# Side-chain substitutions at a nanobody interface with a nucleotidyltransferase domain

A protein surface that mixes charged side chains, hydrophobic groups and exposed backbone poses a demanding chemical problem: a binder must cover the nonpolar parts without stranding polar groups away from water. The target here, a nucleotidyltransferase domain-containing protein from Desulfobacterales, presented such a site to a nanobody (VHH). All structures and binding effects were model predictions, and experiments might show otherwise.

Target sequence: MRQPINTKKLIEKIEKFANDISSEKGPFILFGLFQREKLINSWDLVICASWLKLHDFNVLKYIENKLRYYIEEDERLSIGRLVTISQDNPWISEVLAIPKNKKGITELRNSELFGHNMRQAFIIKSQ

Starting nanobody sequence: DVQLQASGGGSVQAGGSLRLSCVASQNIFNGGEGGWYRQVPGSQRERVALIRLFSTSYAGSVEGRFTISRDNAKNSIYLQMNNLKPEDSAVYYCRADNFGSYWGQGTQVTVSS

Residues were numbered sequentially along each chain, not by an antibody scheme. Each candidate carried substitutions in the nanobody and was compared with the baseline, the best design up to that point.

## CDR3 and CDR1 along the target's strands

F99L was favored by the calculation and became the baseline. In CDR3, Phe99 had rested against target Arg36, Asp44, Val46, Val83, Trp91, Phe114, His116 and Met118. Leucine kept the contacts with Arg36, Val83, Trp91 and Phe114 and the backbone hydrogen bond to His116, while binder Asn98 came to touch Val83. A smaller hydrophobic side chain may have let the loop settle more comfortably.

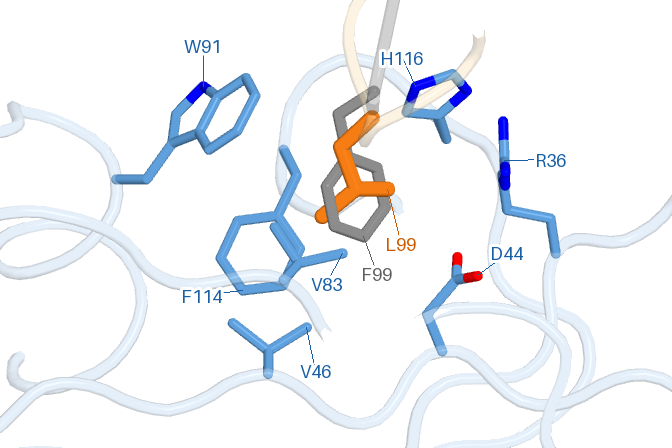
F99L among target Arg36, Val83, Trp91 and Phe114, with the old side chain in gray, the new one in orange and target residues in blue. These views use one predicted model apiece and draw its polar contacts as dashes; only those that persist from model to model count as bonds in the text.

The calculation strongly disfavored G32Y. Gly32 in CDR1 had only grazed target Arg81 and Leu82, and with tyrosine the nanobody could not be placed reliably. Because neighboring Gly31 formed a backbone hydrogen bond with target Leu82, a ring here may have crowded closely approaching chains.

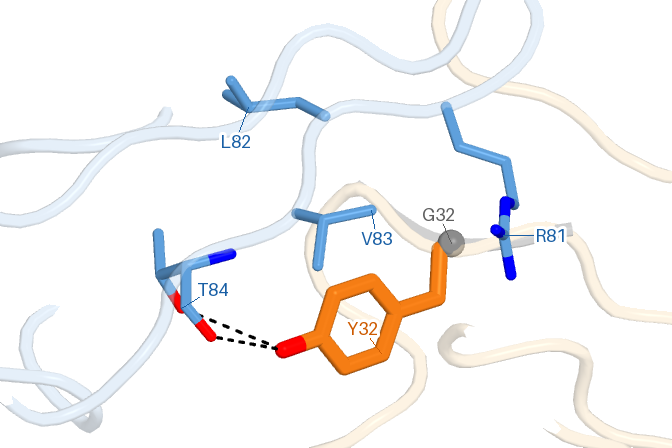
G32Y beside target Arg81, Leu82, Val83 and Thr84.

D97W was also strongly disfavored. Asp97 in CDR3 had formed a salt bridge with target Arg36, whereas the tryptophan candidate yielded no dependable complex. Lost charge pairing, added bulk or both could have been responsible.

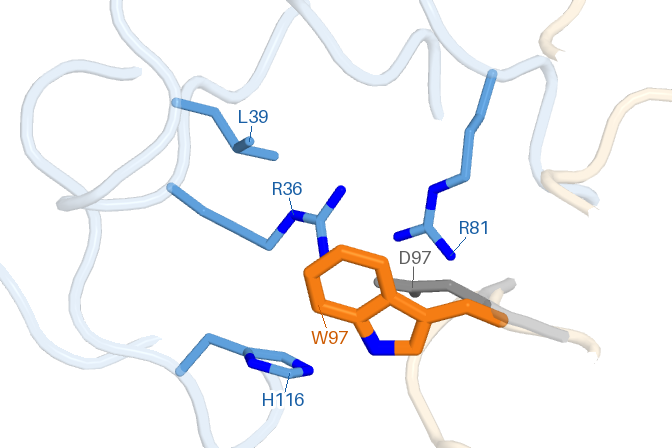
D97W with target Arg36, Leu39, Arg81 and His116.

## CDR1 and CDR2 beside the target's helices

For N27Q, the calculation came out heavily against the substitution. Like Asn27 in CDR1, glutamine lay against target His55 and made a backbone hydrogen bond to it. Elsewhere, target Arg81 exchanged its salt bridge with binder Glu33 for one with Asp97, and binder Leu99 lost contact with target Arg36. That rearrangement may have mattered, since the local contacts did not explain the result.

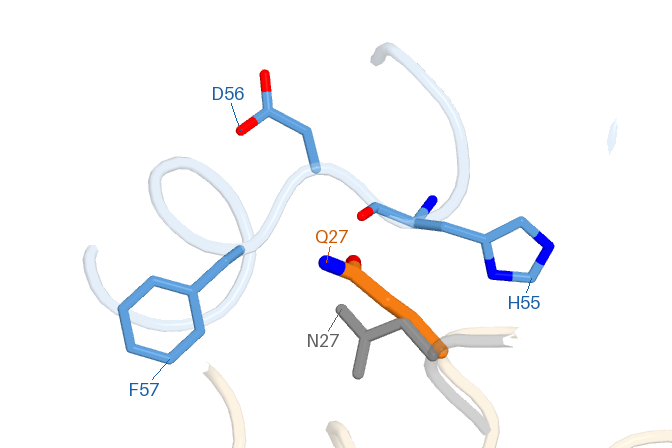
N27Q near target His55, Asp56 and Phe57.

The calculation favored S55H, which was carried forward with F99L. Binder Ser55 in CDR2 had scarcely reached target Leu77, but histidine packed against it, plausibly because its ring could cover more of that nonpolar side chain. Binder Leu99 also gained contact with target Asp44, while binder Leu53 lost contact with target Arg81.

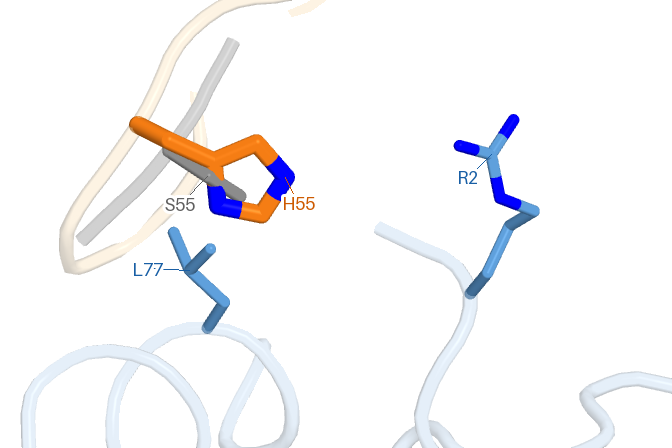
S55H with target Arg2 and Leu77.

N30H was disfavored, leaving the baseline unchanged. Histidine preserved the packing of CDR1 Asn30 against target Phe57 and Leu60 and added a hydrogen bond to Glu64. However, binder Asn27 no longer packed against target His55, nor binder Leu99 against target Asp44. The new bond apparently did not repay those losses.

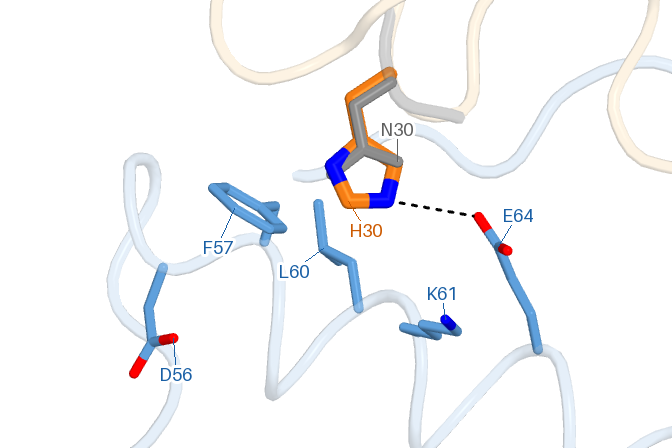
N30H beside target Phe57, Leu60 and Glu64.

## Hydrophobic surfaces and the segment around target Gly80

L99Q was strongly disfavored by the calculation. Binder Leu99 had sat against target Val83, Trp91 and Phe114, and no reliable binding arrangement emerged with glutamine. An amide of similar size would probably shed water there without finding adequate hydrogen-bond partners.

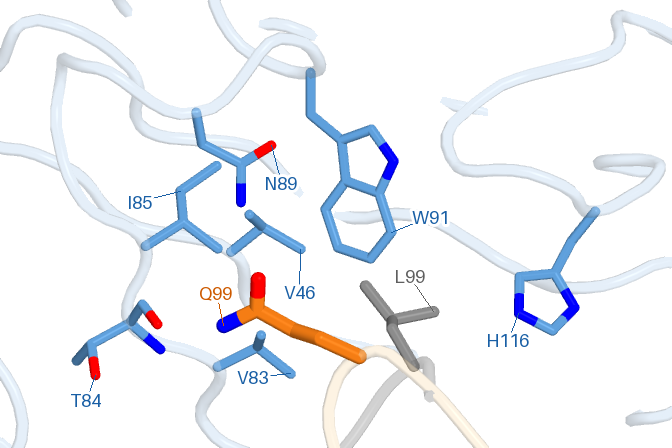
L99Q laid onto the earlier design's pose, near target Val46, Val83, Ile85 and Trp91.

The pair F54Y+D97E was strongly disfavored as well. In the baseline, CDR2 Phe54 lay against target Glu64, Leu67, Arg68 and Arg76, and binder Asp97 paired with target Arg36. The candidate's placement was too uncertain to assign new contacts, and this comparison could not separate the two substitutions.

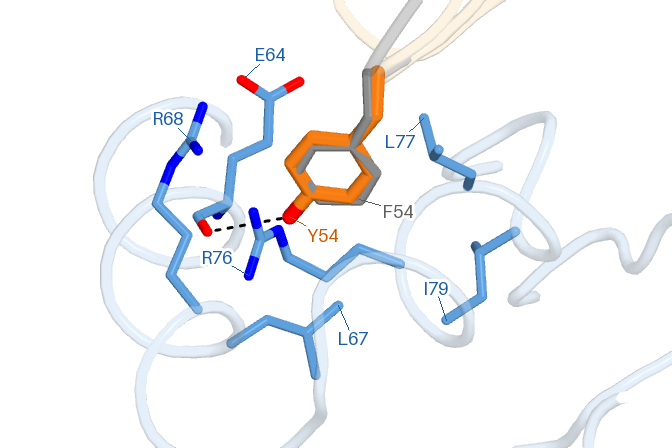
F54Y among target Glu64, Leu67, Arg68 and Arg76.

With G32I, the calculation disfavored the candidate by a wide margin. The light contact of binder Gly32 with target Arg81 and Leu82 gave way to an ill-defined complex. As branched and aromatic side chains had fared alike, the position may have required glycine's small size or backbone freedom.

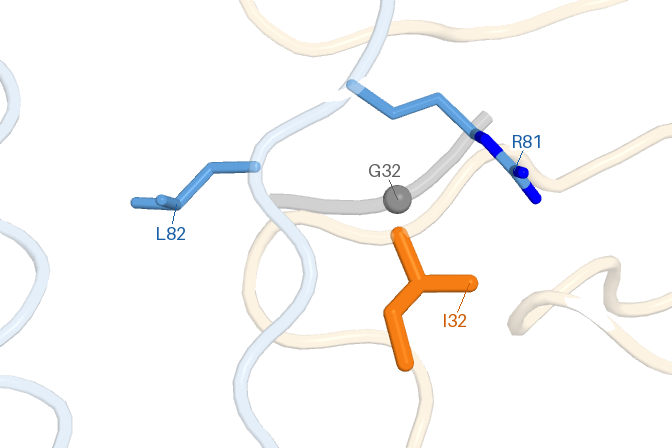
G32I next to target Arg81 and Leu82.

R52K was strongly disfavored. Lysine retained the contact of CDR2 Arg52 with target Gly80, and the close approach to the like-charged target Arg81 disappeared. Binder Leu53 regained contact with Arg81, but Leu99 lost its packing against target Arg36 and Asp44. A conservative exchange thus seemed to disturb another loop, for reasons the local contacts left unclear.

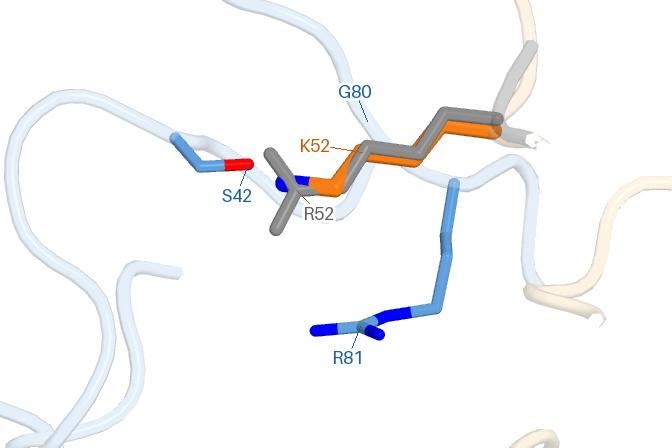
R52K near target Ser42, Gly80 and Arg81.

R52Q+F54Y was favored by the calculation, and both substitutions entered the baseline. Binder Gln52 still touched target Gly80 but, unlike arginine or lysine, brought no positive charge to the vicinity of Arg81. Binder Tyr54 kept the ring's contacts with target Glu64, Leu67, Arg68 and Arg76 and added a hydrogen bond to the Glu64 backbone. Reduced repulsion and the added bond were both plausible contributors, but neither substitution was tested alone.

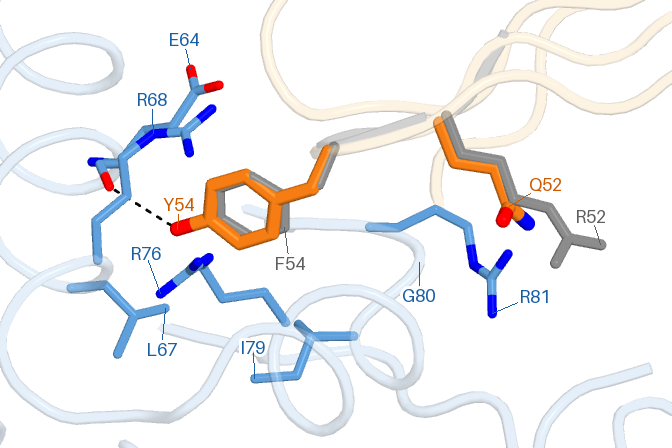
R52Q+F54Y with target Glu64, Leu67, Arg68, Arg76, Gly80 and Arg81.

## The surroundings of target Arg36, Arg81 and Val83

The calculation strongly disfavored G32W+N98W. Binder Gly32 had skirted target Arg81 and Leu82, and CDR3 Asn98 had touched Val83; with both tryptophans, no trustworthy pose was obtained. The earlier results at position 32 suggested that G32W could have sufficed, so the effect of N98W remained unknown.

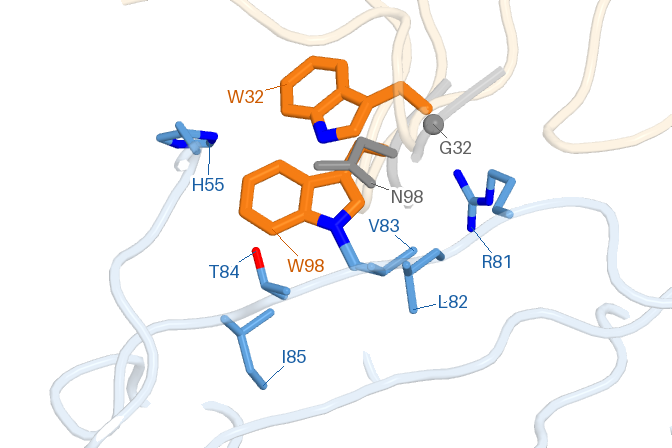
G32W+N98W along target Arg81, Leu82, Val83, Thr84 and Ile85.

On its own, D97E was strongly disfavored. Glutamate maintained the salt bridge with target Arg36, but binder Asn98 lost contact with target Val83, and Leu99 with target Arg36 and Asp44. The extra methylene probably displaced CDR3, suggesting that reach mattered as well as charge. This also made D97E the likelier liability in F54Y+D97E.

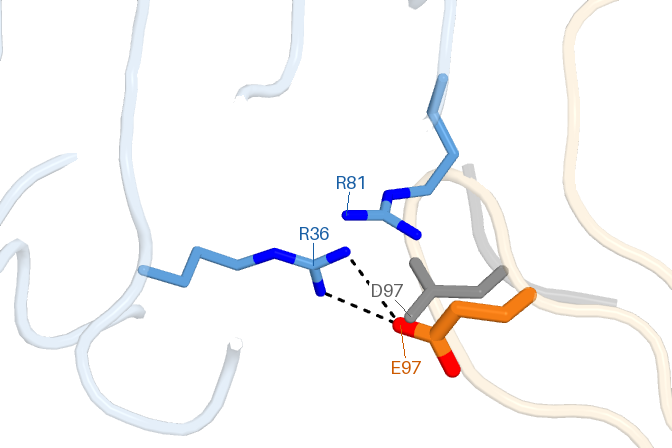
D97E with target Arg36 and Arg81.

E33N+Y54R was heavily disfavored by the calculation. CDR1 Glu33 had packed against target Arg81 and formed a salt bridge with it, while binder Tyr54 had lain against the target's helices. The candidate could not be positioned with confidence. Removing a charge pair could have been costly, as could putting arginine near target Arg68 and Arg76, but the effects were not separable.

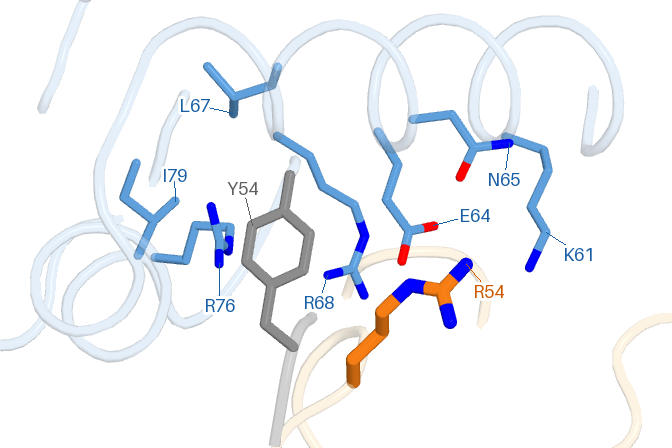
Y54R laid onto the earlier design's pose, beside target Glu64, Leu67, Arg68 and Arg76.

L99K, too, was strongly disfavored. Binder Leu99 had contacted target Arg36 and Asp44 as well as Val83, Trp91 and Phe114, whereas lysine gave no credible binding geometry. Together with L99Q, this suggested that the site preferred a nonpolar occupant despite the nearby aspartate.

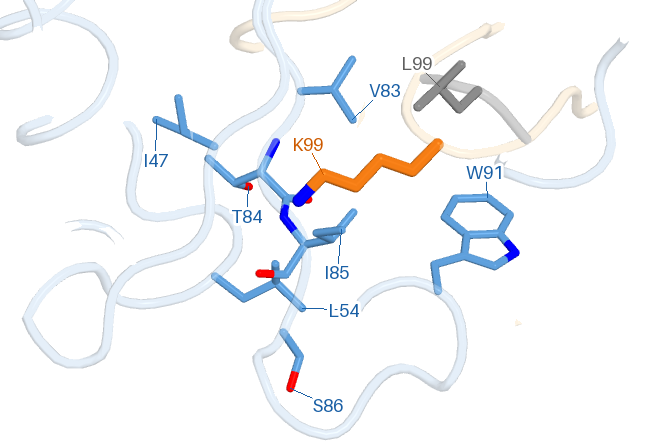
L99K laid onto the earlier design's pose, near target Val83, Ile85 and Trp91.

Combining N30H+L99F gave a candidate that the calculation strongly disfavored. Binder His30 again touched target Phe57 and Leu60 and hydrogen-bonded to Glu64. Binder Phe99 reached target Val46, Arg81 and Ile85 but gave up the Arg36 contact and the backbone hydrogen bond to His116. Target Arg81 switched its salt bridge from binder Glu33 to Asp97, as it had with N27Q. Binder Leu53 also lost target Leu82, and Tyr54 lost its bond to the target Glu64 backbone. Both incoming residues had separately fared worse than those they replaced, and their bulk may have shifted the whole interface.

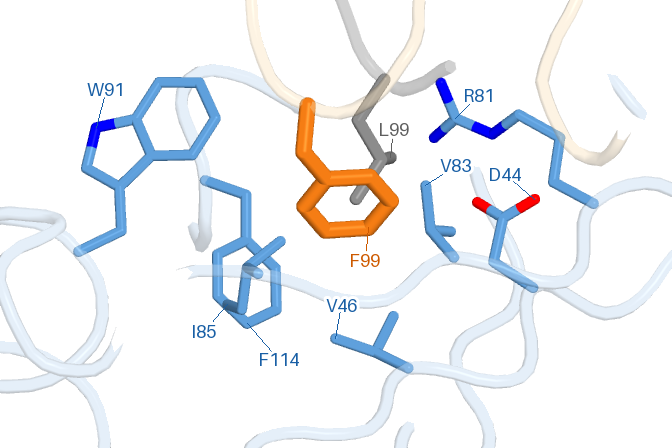
L99F among target Val46, Arg81, Val83, Ile85, Trp91 and Phe114.

## The interface as a whole

The best design carried R52Q+F54Y+S55H+F99L. The calculation strongly favored it over the starting nanobody and predicted its interface with confidence.

Final nanobody sequence: DVQLQASGGGSVQAGGSLRLSCVASQNIFNGGEGGWYRQVPGSQRERVALIQLYHTSYAGSVEGRFTISRDNAKNSIYLQMNNLKPEDSAVYYCRADNLGSYWGQGTQVTVSS

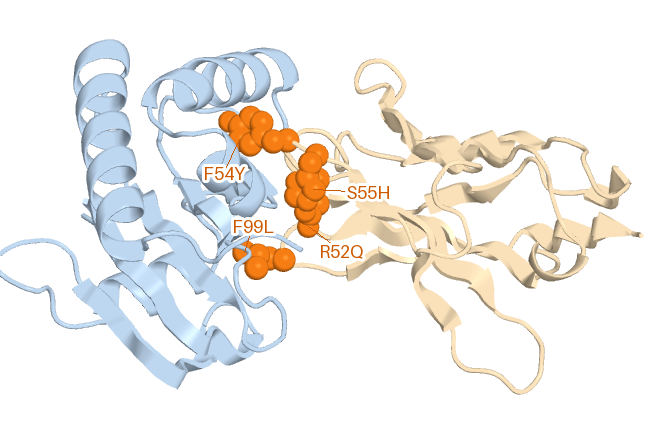
The final complex, with the target in pale blue, the nanobody in pale orange and the side chains that differ from the start as orange spheres.

In CDR3, the predictions favored a moderately sized hydrophobic residue, Leu99, against target Val83, Trp91 and Phe114, and a short acidic one, Asp97, opposite target Arg36. In CDR2, they favored neutral Gln52 together with aromatic, hydrogen-bonding Tyr54, plus a histidine at position 55 to reach target Leu77. In CDR1, they preferred the short amides Asn27, beside target His55, and Asn30, against target Phe57 and Leu60, along with glycine at position 32. The best design also retained the salt bridge from Glu33 to target Arg81, and backbone hydrogen bonds from the untested Gly31 and Leu53 to target Leu82 and Gly80, respectively.

The predictions argued against bulk at binder position 32, larger residues at 27, 30 and 97, lysine at 52, and polar or charged side chains at 99. An added hydrogen bond or a conserved charge was not enough when contacts elsewhere in the modelled interface were lost.